# Reading the interface between a minibinder and a CENP-V/GFA protein

The starting design is a 64-residue minibinder that lays two helices and an N-terminal loop against its target, a CENP-V/GFA domain-containing protein from Pseudomonadota.

Target sequence: MSERAGSCLCGEVTYKVSSDPIAARICWCKDCQKLSANGTANILVLTDSITSTGKLSEFQKTADSGNIITRKFCPKCGTHVYANSSVRPQFTVIRAGTLSDPSSITPTMNIWNSSAPSWACLNASLEQVDKQPAHIERLKTPGSHNNTASAV

Starting design: SAFAYLGYPKEEILKNLRLELAHAKEVLAAAEASGDDSPKMRKHIAGAKEWIQFLQEDIAELEQ

Predicted starting complex, target first:
């Protein structure tokens, strides 16, 4: 497994992640759209595979289920870096745009596409969950994100 | 375990979960086939298995 590094825009938050993603996808839920002004490319990793340096601020939101979604960002530049859910603390979402080499991961699907605005540029080679009935067995490049990650 | 996916129909949630499950199984299969027996890879495999279990539980709950 390859170690990856990343940072916020101003460089005050840095990290290394030692495990490969368990999931990688572009989320179009309304929360992700507010965070990124677009779909958000997210990777799911083991929490304890991350070594993080620098000050982070938190924004917490309680989902209808009672789960607490914690979103962490650099207080200096505002870059969102991590998110997690209180029910799955062993997993952390990293905002893939913060990777030093974002091309080192490959999102395999767009999720929550029904929320995507009409101007969204969806990669047609990725599975379109809410647009066509695609055979699940036809996904070629696995790597997915938990549906609760849209709330993360 | 899984919270309600706000504003989405049940069938859309199930479709997302089933695709996630298929991808997670492929990640696990690739990790197991790698031949890497390191503690780091064993932890990654265990994590992928746990993630698959969470997805399966969410699917089962919605299918009732």

The binder's first helix covers target Met109 and Trp112, and its Glu20 forms a salt bridge with target Arg25. On the second helix, Trp51 settles among target Ile22, Leu44, Arg88 and Phe91.

Each round edits the incumbent, the best design so far. All structures and binding effects here are computed predictions, not laboratory measurements.

## Round 1: K40M

Binder Lys40, on the second helix, rests against target Met1 and Ser18. With methionine there, predicted binding is unchanged. The same contacts remain, suggesting that the positive charge adds little.

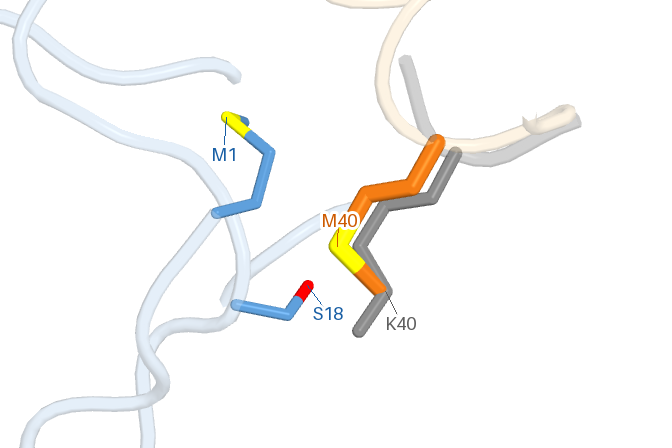
K40M beside target Met1 and Ser18, with the old side chain gray, the new one orange and target residues blue. Throughout, dashed lines are the polar contacts of just the one model drawn; the discussion ignores those that don't recur across predictions.

## Round 2: K43S

A turn further along, binder Lys43 forms a salt bridge with target Asp48. Predicted binding holds steady. Serine loses the bridge and only grazes target Leu46, while binder Tyr8 gains packing against target Ser115. The bridge may be dispensable, or its loss offset.

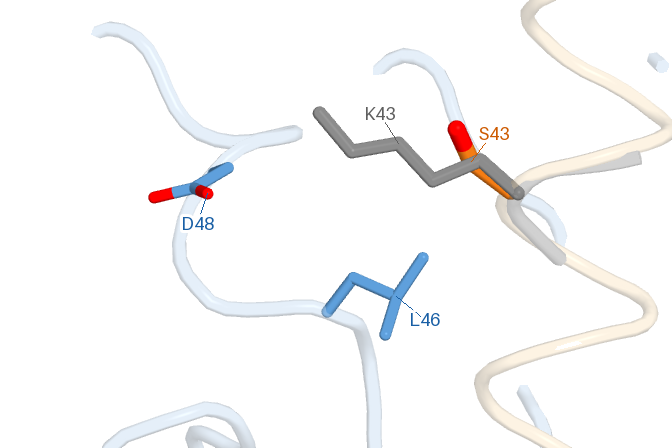
K43S with target Leu46 and Asp48.

## Round 3: S1V

The binder's first residue, Ser1, has no lasting target contact. Valine leaves predicted binding unchanged. It finds no partner either, so its hydrophobic surface probably goes unused.

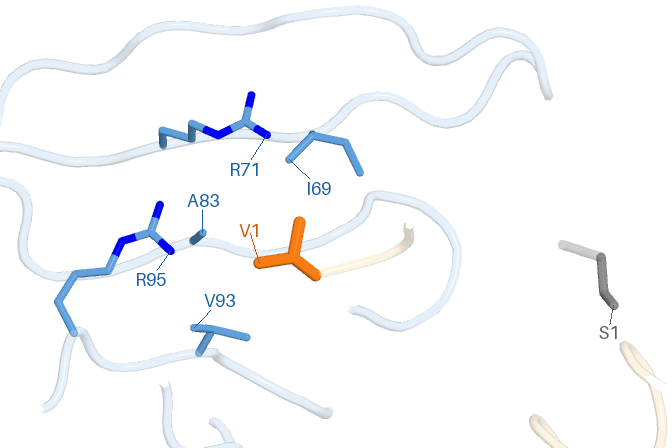
S1V, with the old binder overlaid on the new pose, near target Ile69, Ala83 and Val93.

## Round 4: M41Y

Binder Met41, on the second helix, leans on target Met1. Predicted binding stays about the same. Tyrosine reaches only that same residue, so the ring seems to offer nothing extra.

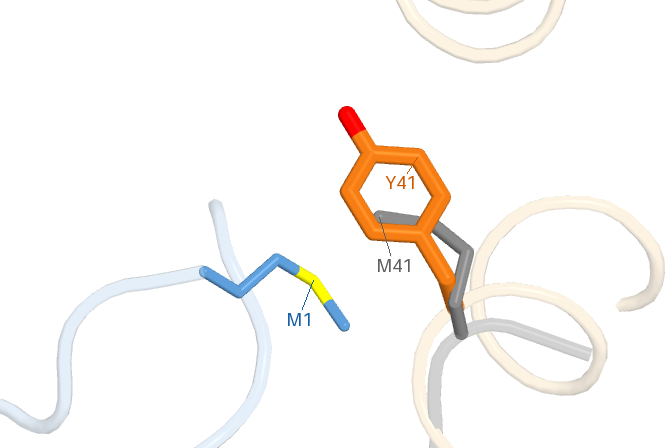
M41Y next to target Met1.

## Round 5: E26A+W51Y

Binder Glu26, on the first helix, has no stable target partner, while Trp51 touches target Ile22, Leu44, Arg88 and Phe91. The pair leaves predicted binding unchanged, and the start remains the incumbent. Tyrosine loses Arg88 but keeps the three hydrophobic partners, which may be what matters.

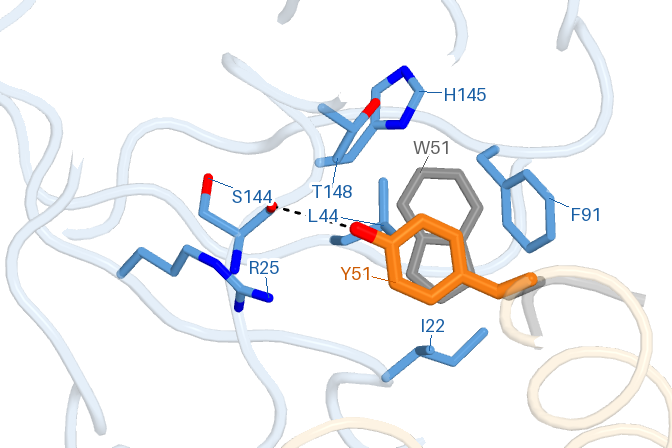
W51Y among target residues including Ile22, Leu44 and Phe91.

## Round 6: E50L

Binder Glu50, on the second helix, lies against target Gln90 and Phe91 and hydrogen-bonds to the former. Predicted binding is improved, and E50L is carried forward.

Leucine gives up the hydrogen bond but keeps both neighbours. A nonpolar side chain probably suits the Phe91 ring better than a carboxylate, which is costly to shield from water. The gain comes despite a shift that separates binder Trp51 from target Arg88, and binder Phe54 from target Gln90.

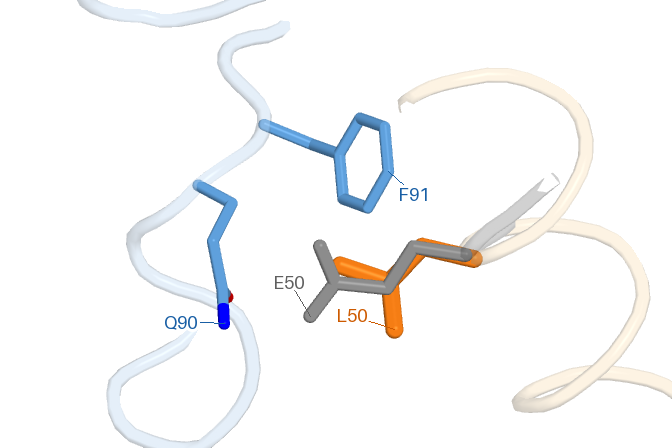
E50L against target Gln90 and Phe91.

## Round 7: L6K+L19F

Leu6, in the binder's loop, brushes target Asp64, and Leu19, on its first helix, rests on target Met109. Predicted binding is unchanged, so neither edit stays. Lysine forms a salt bridge with Asp64, and phenylalanine adds target Val129 and Asp130. The contacts do not explain why these additions bring no gain.

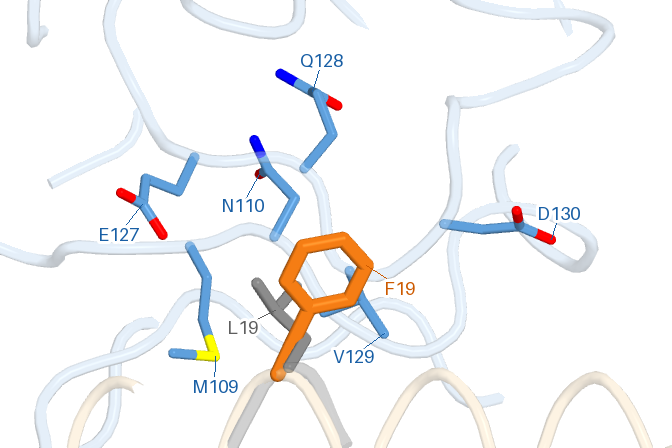
L19F with target residues including Met109, Val129 and Asp130.

## Round 8: G47A

Binder Gly47, on the second helix, sits just within reach of target Ile22, Leu46 and Phe91. Adding a methyl group reduces predicted binding. Alanine presses on all three and the binder shifts. Alanine usually stabilizes a helix better, but glycine may let this one lie closer to the target.

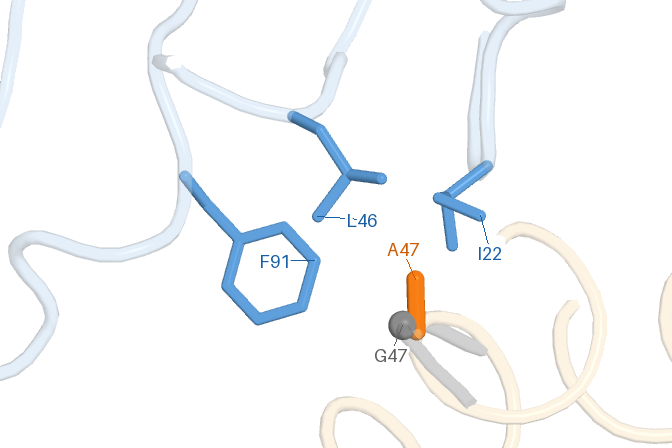
G47A facing target Ile22, Leu46 and Phe91.

## Round 9: K43R

In the incumbent, Lys43 lies along target Leu46 and pairs with target Asp48. Arginine makes no real difference to predicted binding. It only skims both residues, while binder Asp58 gains a hydrogen bond to target Asn147. As with serine, the salt bridge looks optional.

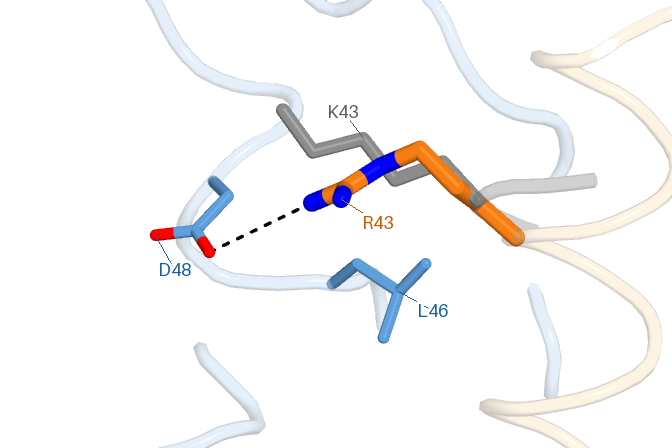
K43R with target Leu46 and Asp48.

## Round 10: Y5M+G47W

Binder Tyr5, in the loop, makes no consistent contact, and Gly47 lightly meets target Ile22, Leu46 and Phe91. Predicted binding is greatly reduced. No reliable bound arrangement emerges, so new contacts cannot be read. Crowding by tryptophan would fit the alanine result, though Y5M may contribute.

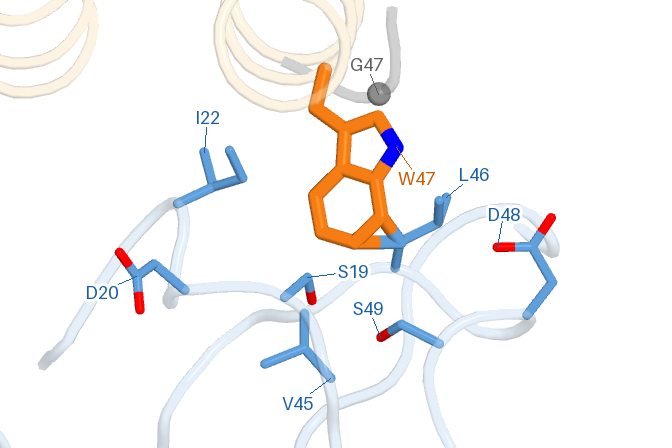
G47W with target residues including Ile22, Leu46 and Asp48.

## Round 11: A2N

Near the binder's N-terminus, Ala2 grazes target Asn67. Predicted binding is unchanged. Asparagine finds no steady partner, suggesting that this position contributes little, and binder Lys43 slips off target Leu46.

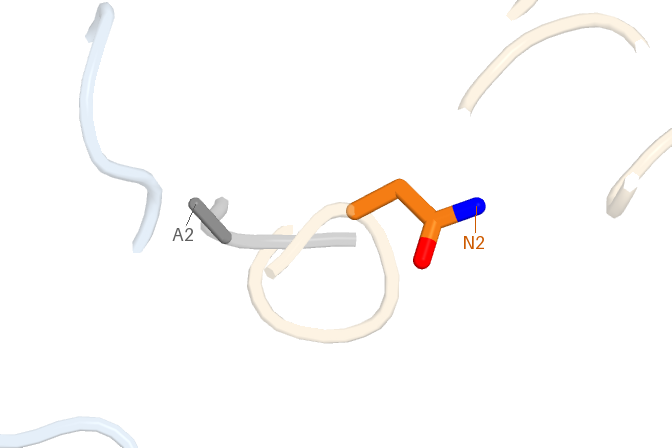
A2N, with the old binder overlaid on the new pose and no target residue close enough to draw.

## Round 12: G47M

This edit puts a long, flexible side chain at binder Gly47, which skims target Ile22, Leu46 and Phe91. The result is reduced predicted binding, so glycine stays.

Methionine contacts Leu46 and Phe91. In the shifted pose, the backbone of binder Ala2 hydrogen-bonds to target Ser85, and binder Phe3 meets target Val93. Even flexible bulk seems to cost more than these contacts return.

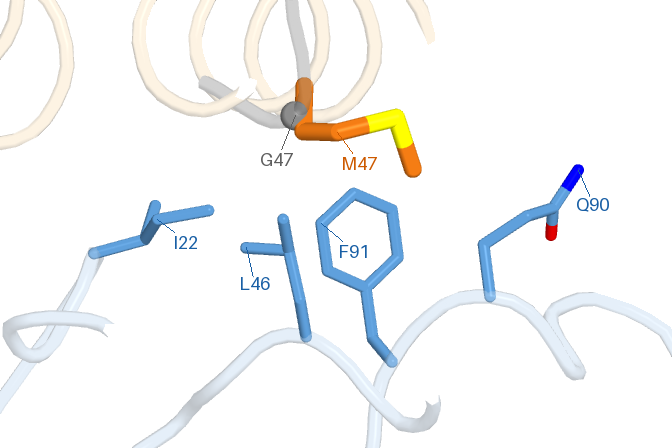
G47M among target Ile22, Leu46, Gln90 and Phe91.

## Round 13: L6D+K15A

Binder Leu6 makes glancing contact with target Asp64, as does first-helix Lys15 with target Val129. Together the edits improve predicted binding, and both join the incumbent.

Binder Asp6 nestles against target Ala63 and Asp64, hydrogen-bonding to the latter's backbone despite their like charges. Binder Ala15 settles onto Val129, and Phe3 gains target Asn84, Ser85 and Val93. Better seating of the loop and helix may outweigh the repulsion, but neither edit can be credited alone.

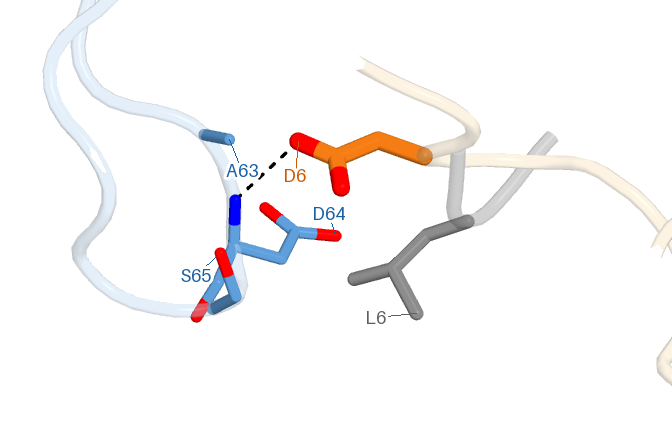
L6D beside target Ala63, Asp64 and Ser65.

## Round 14: H23N+G47I

Binder His23, on the first helix, hydrogen-bonds to target Thr108 and Glu127 and touches Met109. Binder Gly47 still borders target Ile22, Leu46 and Phe91. Predicted binding is sharply reduced.

Asparagine loses Glu127, isoleucine presses on glycine's three neighbours, and binder Ala15 and Leu19 lose contacts along target residues 127–129. Crowding at binder position 47 is again plausible, perhaps compounded by losing histidine.

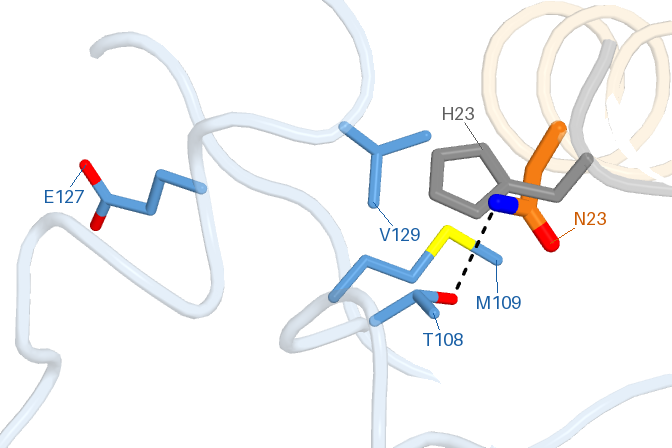
H23N with target Thr108, Met109, Glu127 and Val129.

## Round 15: A4E+A22K

Ala4, in the binder's loop, touches target Ile69, while Ala22, on its first helix, has no regular partner. Predicted binding is improved, making this variant the incumbent.

Glutamate keeps Ile69, adds target Ala63 and hydrogen-bonds to target Ser65 and Asn67. Lysine forms a salt bridge with target Glu127, and binder Glu20 picks up target Ile111. Both longer side chains appear to reach polar partners without moving the binder, though their separate contributions are unknown.

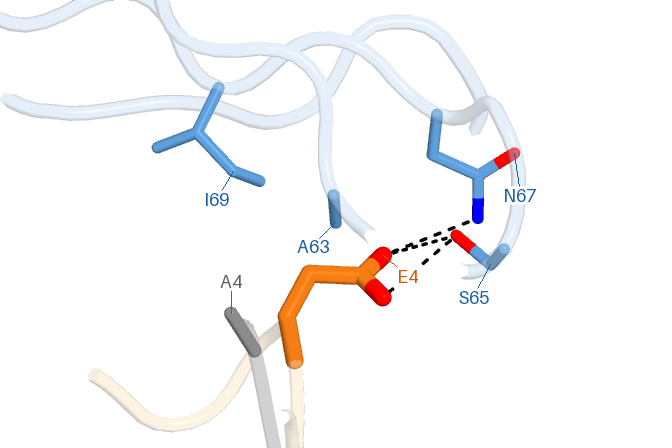
A4E among target Ala63, Ser65, Asn67 and Ile69.

## Round 16: P9S+H44Y

Binder Pro9, in the loop, has no steady contact, and second-helix His44 rests on target Met1, Asp20 and Ile22. Predicted binding stays level, and the incumbent stands.

Serine hydrogen-bonds to target Gln132, tyrosine to the backbone of target Pro21, and binder Gly7's backbone to target Arg138. However, binder Phe3 leaves target Ile69, Asn84 and Ser85, so gains and losses may cancel.

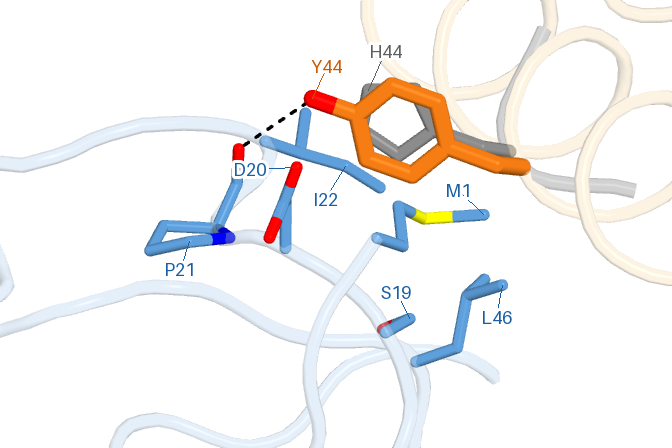
H44Y with target residues including Met1, Asp20, Pro21 and Ile22.

## Round 17: L19V+W51Y

Binder Leu19 now spans target Met109, Glu127 and Gln128, while Trp51 covers target Ile22, Leu44 and Phe91. With both made smaller, predicted binding is reduced.

Tyrosine keeps all three partners, but valine retains only Met109. Nearby contacts also go, including binder His23's hydrogen bond to target Thr108. Since W51Y is tolerated in round 5, suspicion falls on the shorter, less helix-friendly valine, although no variant isolates it.

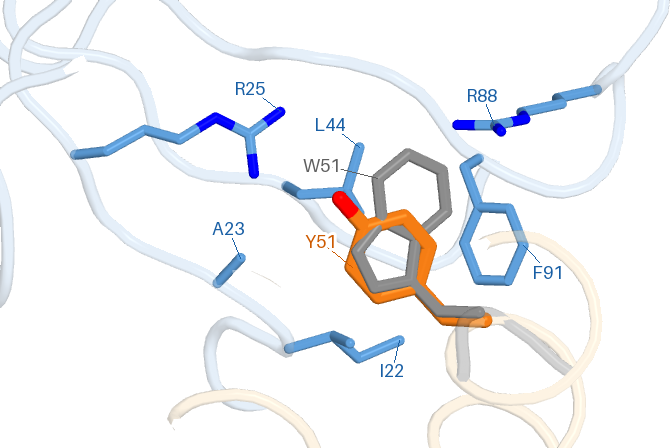
W51Y with target residues including Ile22, Leu44, Arg88 and Phe91.

## What this target wants

The best design comes from round 15 and carries A4E+L6D+K15A+A22K+E50L. Its predicted binding is greatly improved over the start, and its interface is modelled with confidence.

Final design: SAFEYDGYPKEEILANLRLELKHAKEVLAAAEASGDDSPKMRKHIAGAKLWIQFLQEDIAELEQ

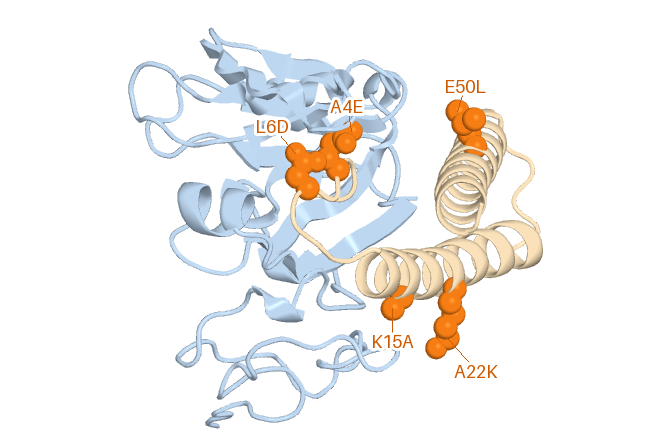
The final complex, with the target pale blue, the binder pale orange and side chains that differ from the start as orange spheres.

In the binder's loop, the predictions favor Phe3 against target Leu44, Ile69 and Val93, with the hydrogen-bond acceptors Glu4 and Asp6 along target residues 63–67.

On the first helix, they favor a small Ala15, a hydrophobic Leu19, and Lys22 and His23 directed at target Glu127. The preferences in both regions rest on paired edits or contacts alone. Binder Tyr8, Ile13 and Asn16 around target Trp112, and the salt bridges from binder Glu20 and Asp58 to target Arg25 and Arg88, are present in both the starting and final designs but go untested.

On the second helix, the predictions favor nonpolar Leu50 and an aromatic residue at 51 beside target Phe91, with glycine at 47. Binder positions 1, 2, 40, 41 and 43 are indifferent to the edits tried. The clearest thing to avoid is bulk at binder position 47, where every variant that replaces glycine, even with alanine, has reduced predicted binding.